The target is a TPR repeat protein from Calothrix.

Target sequence: MKIWKLTVAVMAFGAVASAWKICASKISQADIYNVSVTIPLEANRHSRLGDFEHSLQIYPNNSNIGLKKAFNKYQSGDYAGAIADYNLAIKKSPNNAEIYSHRGAAQAGLKKHQEAIKDYDRAIKINPLSVKDYVNRGLLYASVGDYRKAIVDYNQSIKINPKYDNAYFNRGVAHHKLGQQKAAARDAQILAEHYKSQGATVDAEDIMNTMKQFDQ

Starting minibinder: MSALEQILELIEEAKEAKKQGKDISPYIAELFTALVLYNAFRDDNDDDNREILIKAFKLIFKESDS

Modelled complex:
């Protein structure tokens, strides 16, 4: 009963169907566009179905409109414009770790590595289980040559998810840059084993063949 | 140009610089920043991510290509 009434309203308003298609066709973490359907019933004016159809409205989720605008600016390389939109989103949702992570990435796009690190610090304080945020903060440390701090972050990511391939790759690189070739080879081996278990046997062999010159 | 294409182009530029005997450390530092940008909005288990990691691994750990 309640589902078919919603379906009739959706089909009667092509705009609602278009909004659902937009949402369904753009499902990704970065492209999630929440659509709020508000059905204002104007019982004091009319009760027939035609009046209901005219009262049907689609509202984008306000917290997501700002994030979608920020993401579009980010994707076009307008990192400063993206940061301004993230600042507004943070005022509305100051405990959303993902907004700080996205602002941190935009800061990195402007080469503002210390500001980016501060944003990832905040994101990690809010959500200390985000393997991606540890890896990205580690990458920022690595970009400024602090491979020891990078390894600390990669270690924490691996502790949380021992199968997060980005962390093993980046830790192996950081060890290599520090001259720690045995540790780099161990991380490369772990990555190759994960790829082999995923059916990526050629890629696993590429890693191991590359590391033979350093495993001696 | 997509974030993936930008990373792959950076890797190719670094490979060319390496063949010319140039220090690739600046390219590697820029690659780390580009990986932050790429990771921010992507899932950890896509095929494009594995392609990037393998190409970057070969660049960083191999001697010069001939």
């Amino acid at each position: 009963m309640k589902i078919w009434k919603l379906t009739v309203a959706v089909m009667a308003f092509g705009a609602v169907a278009s909004a659902w298609k937009i949402c369904a066709s753009k499902i990704s973490q970065a492209d999630i566009y929440n659509v709020s359907v508000t059905i204002p019933l104007e019982a004091n004016r009319h009760s027939r179905l035609g009046d209901f159809e005219h009262s049907l409205q689609i509202y984008p989720n306000n917290s997501n409109i700002g994030l979608k605008k920020a993401f579009n600016k980010y994707q076009s390389g307008d990192y400063a414009g993206a940061i301004a939109d993230y600042n507004l989103a943070i005022k509305k949702s100051p405990n959303n770790a993902e907004i700080y992570s996205h602002r941190g990435a935009a800061q990195a796009g402007l080469k503002k590595h210390q500001e980016a690190i501060k944003d990832y610090d905040r994101a990690i304080k809010i959500n200390p289980l985000s393997v991606k945020d540890y890896v990205n903060r580690g990458l920022l440390y690595a970009s400024v040559g602090d491979y020891r701090k990078a390894i600390v972050d990669y270690n924490q990511s691996i502790k949380i998810n021992p199968k997060y391939d980005n962390a093993y790759f980046n830790r192996g690189v950081a060890h290599h840059k520090l001259g720690q070739q045995k540790a780099a080879a161990r991380d490369a081996q772990i990555l190759a084993e994960h790829y082999k278990s995923q059916g990526a046997t050629v890629d696993a062999e590429d890693i191991m063949n590359t590391m033979k010159q350093f495993d001696q | 140009m997509s974030a993936l294409e930008q990373i792959l182009e950076l890797i190719e530029e670094a490979k060319e610089a390496k063949k010319q005997g140039k220090d690739i450390s600046p390219y590697i530092a820029e690659l780390f920043t580009a990986l932050v940008l790429y990771n921010a909005f992507r899932d950890d288990n896509d095929d494009d991510n594995r392609e990037i990691l393998i190409k970057a691994f070969k660049l960083i750990f191999k001697e010069s290509d001939s």

All structures and binding outcomes here are computed predictions, not measurements.

We begin with two swaps in the binder's helix 3, N49F and I60M. N49 hydrogen-bonds to target N166, and I60 rests on target V173. The pair is predicted to impair binding severely, so the starting design remains the current lead. M60 still reaches V173, but F49 merely leans on N166, and losing that hydrogen bond may be part of the cost.

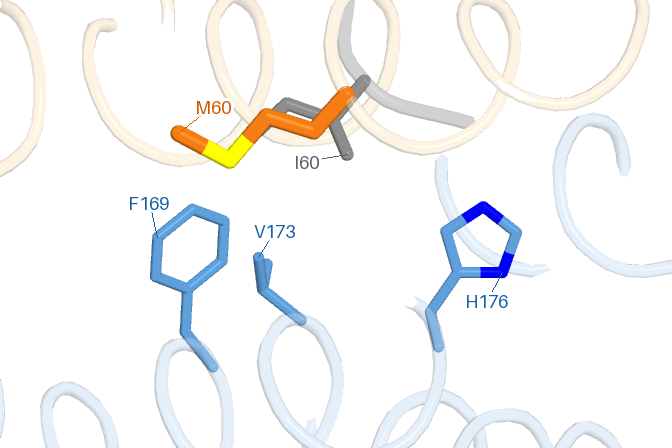
I60M, with the old side chain gray, the new one orange, and target F169, V173 and H176 blue. Each close-up shows one of several predicted models, with close polar atoms joined by dashes; the description keeps to bonds found in a majority of the models.

Also in helix 3, take R50S with F61Y. R50 forms a salt bridge with target D203, while F61 nestles among target V173, H176, M211 and F214. This variant is far inferior by the score. It has no reliable placement, so we can only suspect the missing charge or a hydroxyl in greasy surroundings.

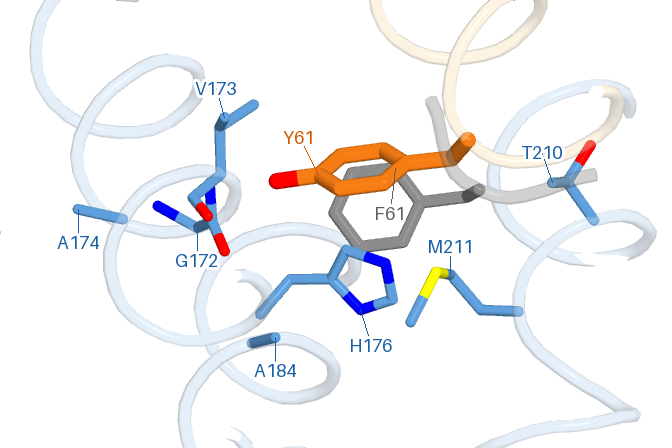
F61Y laid onto the lead's pose, near target V173, H176 and M211.

Now consider A40G in helix 2 and I54N in helix 3. A40 only grazes the target around H102 and A105; I54 lies against target Y195, D203 and I207. Together they are predicted to be very harmful. No clear complex emerges; glycine may loosen the helix, and asparagine may suit a largely nonpolar patch poorly.

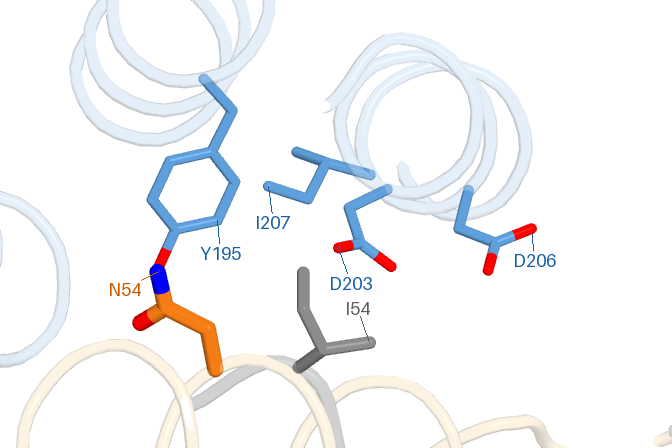
I54N overlaid on the lead's pose, with target Y195, D203 and I207.

Another variant combines F32M and F61S. In helix 2, F32 covers target L139, A142, S143, Y147 and V173, while F61 occupies the pocket by target M211. The score ranks it far inferior. Its position is uncertain, though little serine would presumably leave that pocket mostly empty.

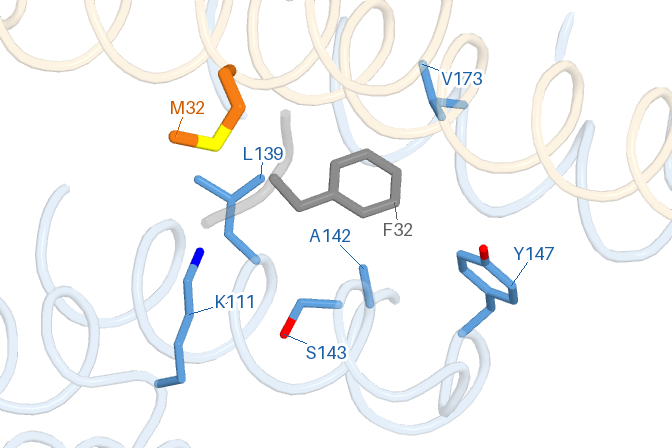
F32M set on the lead's pose, beside target L139, S143 and Y147.

Next come T33V in helix 2 and D44E in the following loop. T33 touches target A108 and hydrogen-bonds to H113; D44 lies on target Y164. The swaps are predicted to impair binding greatly. The binder shifts, leaving V33 just brushing target V173 and E44 without a stable partner. Perhaps the threonine hydroxyl helps hold the helix in register.

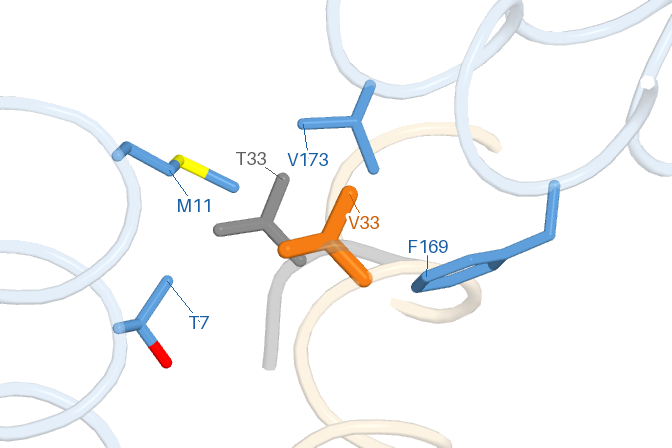
T33V with the old binder laid onto the new pose, near target F169 and V173.

L35I and A40L both fall in helix 2, where L35 contacts target L139 and A40 skims the surface near target A105. The combination is predicted to be very harmful. There is no trustworthy pose to explain why, although leucine could crowd the space around position 40.

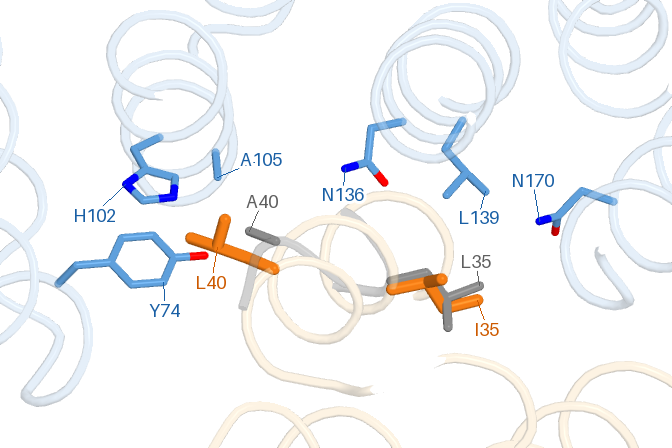
A40L and L35I, with target H102, A105, N136 and L139.

What about A40Y with L53I? A40 makes only glancing contact, and L53, in helix 3, sits on target N166 and F169. This variant is far inferior by the score. I53 keeps those partners and Y40 presses on target Y74, H102 and A105, but the binder moves and its F41 loses H102. The added ring seems to displace existing packing.

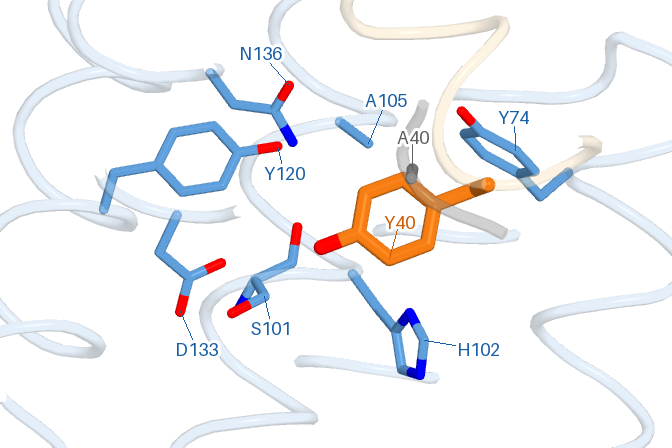
A40Y among target Y74, H102, A105 and N136.

We turn to V36H and F61W. V36, in helix 2, is surrounded by target A105, Y120, N136, L139 and L140; F61 sits by target V173 and H176. The pair is predicted to impair binding sharply. H36 gains a hydrogen bond to Y120 and W61 reaches target A184 and T210, yet binder T33 loses target A108 and H113, and binder F32 loses L139. The extra bulk may pry helix 2 from its seat.

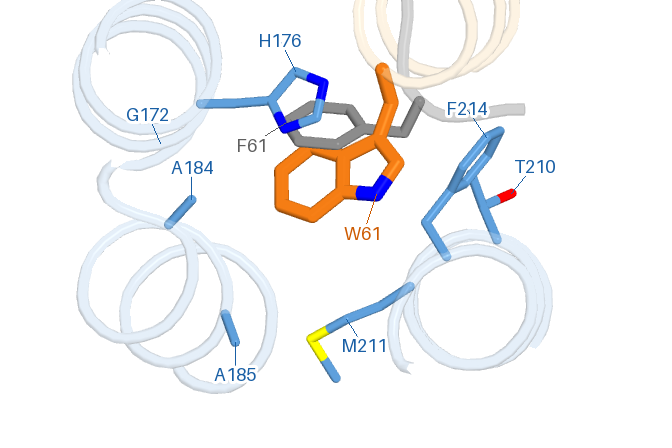
F61W with target H176, A184, T210 and F214.

Here F61W is paired with I60V, changing two neighbours that both touch target V173. By the score, the result is far inferior. The binder finds no dependable position; possibly the end of helix 3 needs its original shapes to fit.

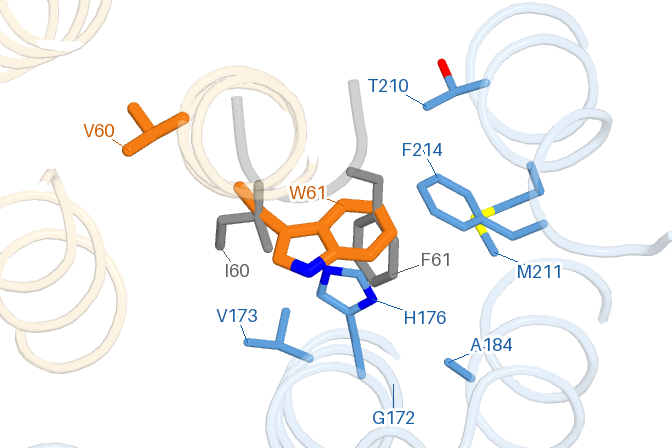
F61W and I60V laid onto the lead's pose, by target V173, H176 and M211.

The same two contacts with target V173 now receive I60A and F61H. These swaps are predicted to be very harmful. The placement is again unresolved, but both side chains are smaller and less hydrophobic, so lost packing is a plausible cause.

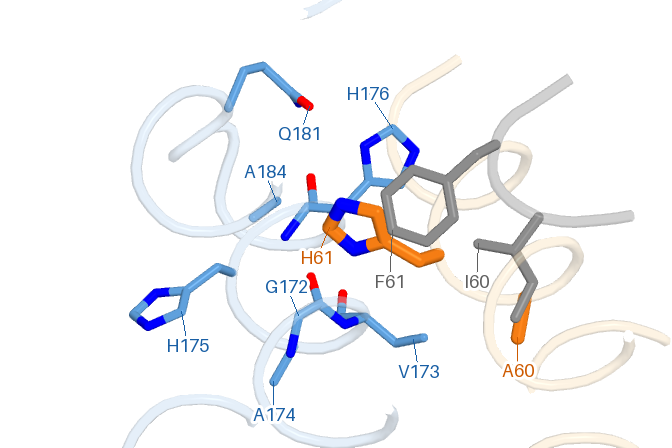
F61H and I60A overlaid on the lead's pose, with target V173, H176 and A184.

Take D43E in the loop together with R50H. D43 has no lasting partner, whereas R50 lies along target Y195 and A200 and pairs with D203. The variant is predicted to impair binding severely. No convincing complex forms, though a shorter, mostly neutral histidine would probably give up the salt bridge, as serine would.

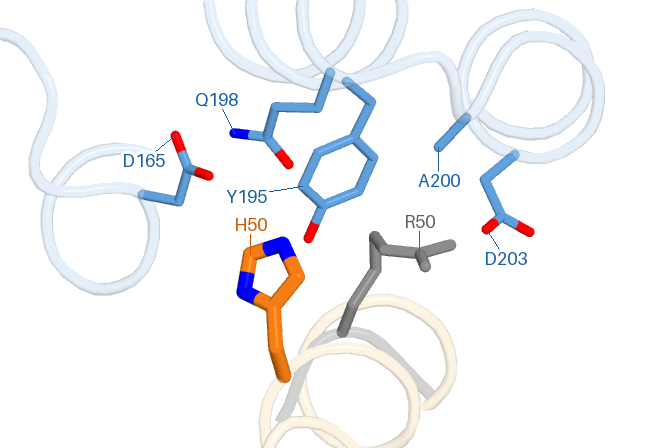
R50H set on the lead's pose, near target Y195, A200 and D203.

Now we have L37M in helix 2 and D44M in the loop. L37 contacts target Y74, Y79 and G109, and D44 touches target Y164. This variant is superior by the score and becomes the current lead, carrying both swaps forward. M37 keeps a backbone hydrogen bond to Y74 while trading packing there for target A108. M44 spreads across target V131, K132 and Y164, and binder N39 and N45 gain hydrogen bonds to target N166 and the K163 backbone, respectively. Flexible nonpolar chains may settle this region, though neither swap can be credited alone.

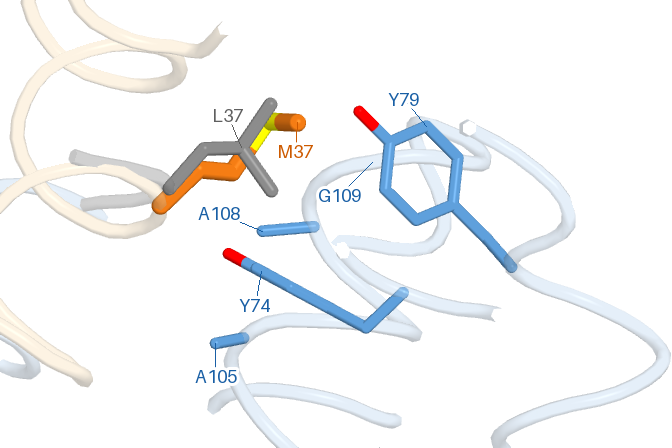
L37M beside target Y74, Y79, A108 and G109.

On that background come S25D and F32Q, both in helix 2. S25 hardly reaches target K177, and F32 covers the patch around target L139, S143 and Y147. The pair is predicted to improve binding, and both swaps join the current lead. D25 makes a salt bridge with K177, which binder I28 no longer touches. Q32 lets go of target Y147 and V173 but keeps L139, A142 and S143, adding a hydrogen bond to the S143 backbone. Together, these polar links apparently outweigh the lost packing.

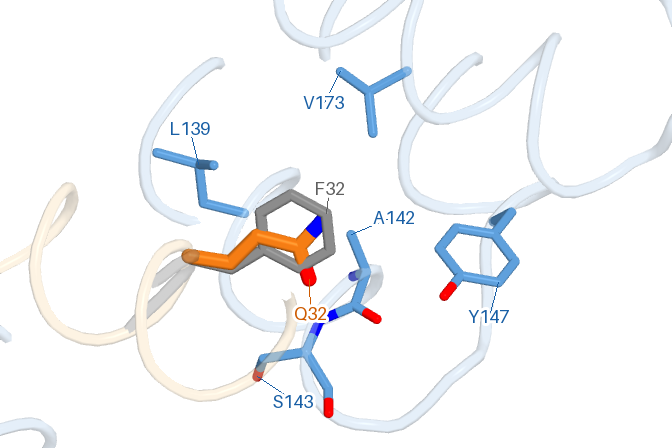
F32Q with target L139, A142, S143 and Y147.

Staying in helix 2, consider T33S and V36L. T33 engages target A108 and H113, and V36 fits among target A108, Y120, N136, L139 and L140. The swaps are predicted to be very harmful. S33 loses the H113 bond, L36 trades A108 and Y120 for target A105, and binder Q32 loses its hydrogen bond. Even conservative changes in shape seem to unsettle this stretch.

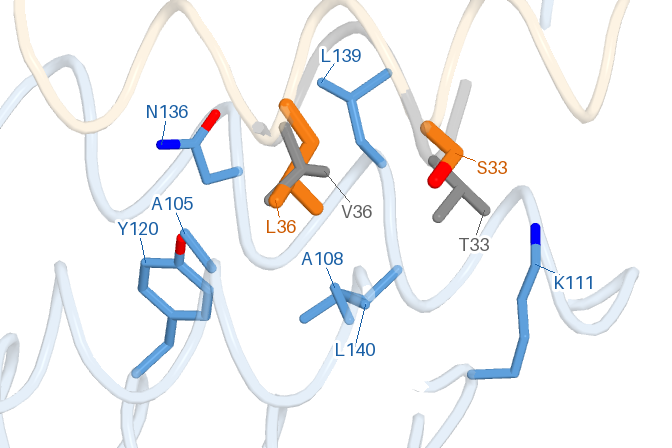
V36L and T33S near target A108, Y120, L139 and L140.

Another variant joins N39P in helix 2 with K62R just beyond helix 3. N39 hydrogen-bonds to target N136 and N166, and through its backbone to K132; K62 only skirts target T210 and Q213. It is inferior to the current lead by the score. R62 gains a bond to T210, but P39 holds nothing steadily, and binder R42 and M44 lose K132. Proline lacks the side-chain amide and may also distort the approach to the loop.

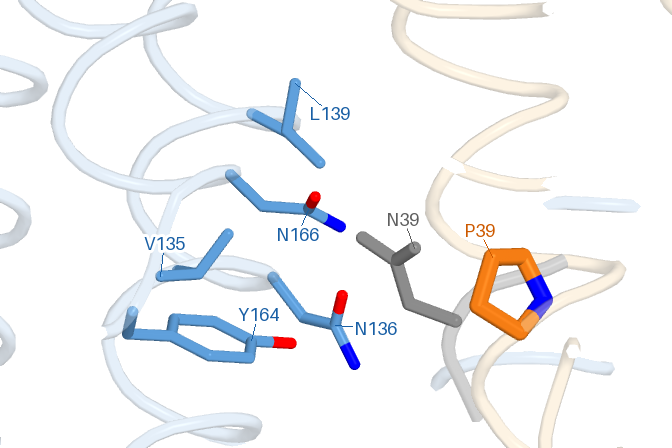
N39P with target N136, Y164 and N166.

Then there are D25T and L35V in helix 2, where D25 pairs with target K177 and L35 rests on target L139. They are predicted to impair binding. T25 replaces the salt bridge with a hydrogen bond, V35 retains L139, and binder V36 slips off target A108. Lost charge attraction, looser packing or both could be responsible.

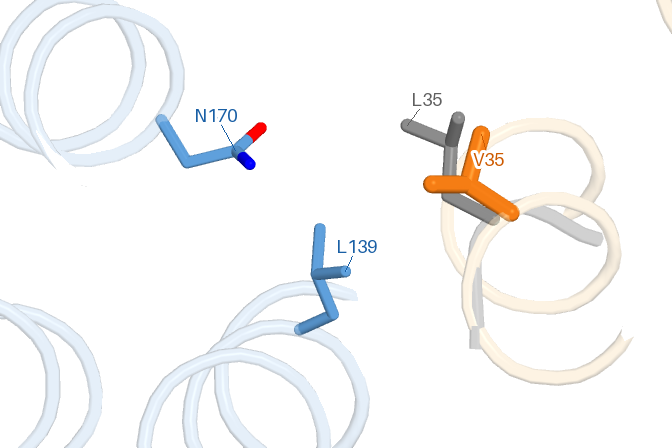
L35V beside target L139 and N170.

Now take V36E with F57W. V36 fills the hollow by target Y120 and L140, while F57, in helix 3, lies among target F169, A188, I207, T210 and M211. This variant is far inferior by the score. W57 keeps those partners and hydrogen-bonds to T210, but the binder shifts, and E36 bonds to target Y164 and N166 outside the hollow. The cost of burying a charge may drive that move.

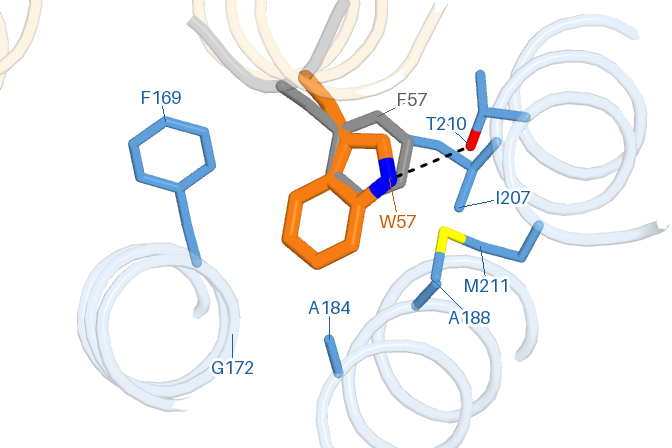
F57W among target F169, A188, I207, T210 and M211.

The best design overall carries S25D, F32Q, L37M and D44M. It is far superior to the start by the score, and its interface is predicted with confidence.

Final sequence: MSALEQILELIEEAKEAKKQGKDIDPYIAELQTALVMYNAFRDMNDDDNREILIKAFKLIFKESDS

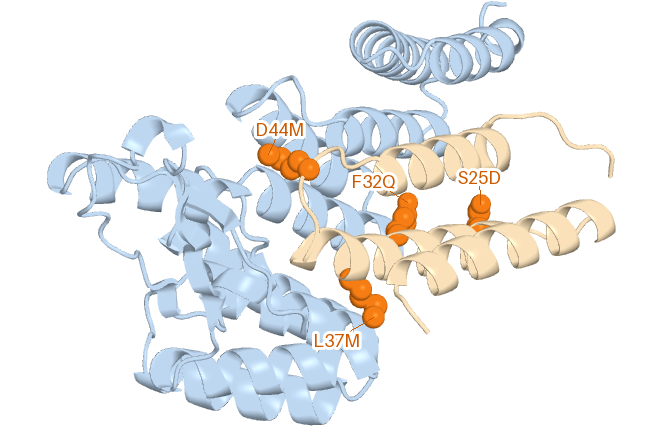
The whole final complex, with the target pale blue, the binder pale orange, and side chains that differ from the start as orange spheres.

So what does this target want? Since every swap comes paired, lessons about single positions are inferences. In the binder's helix 2, the predictions favor a compact, nonpolar V36 against target Y120, L139 and L140, with L35 and M37 alongside, alanine at 40, and aromatic F41 on target F71, Y74 and H102. Around that packing they favor matched polar groups: binder D25 for target K177, Q32 for the S143 backbone, T33 for H113, and N39 for N136 and N166. In the loop, they prefer a flexible, hydrophobic M44 across target V131, K132 and Y164.

In helix 3, the predictions favor keeping the hydrophobic face of L53, I54, F57, I60 and F61 against target F169, V173, I207 and M211. Binder N49 supplies a hydrogen bond to target N166, and positively charged R50 and K58 meet target D203 and D206. The variants predicted to fare poorly suggest avoiding bulk or charge at 36, resizing 40, proline at 39, substitutes for F61, and the removal of established polar links. A side chain that gains contacts is no bargain if its neighbours lose their hold.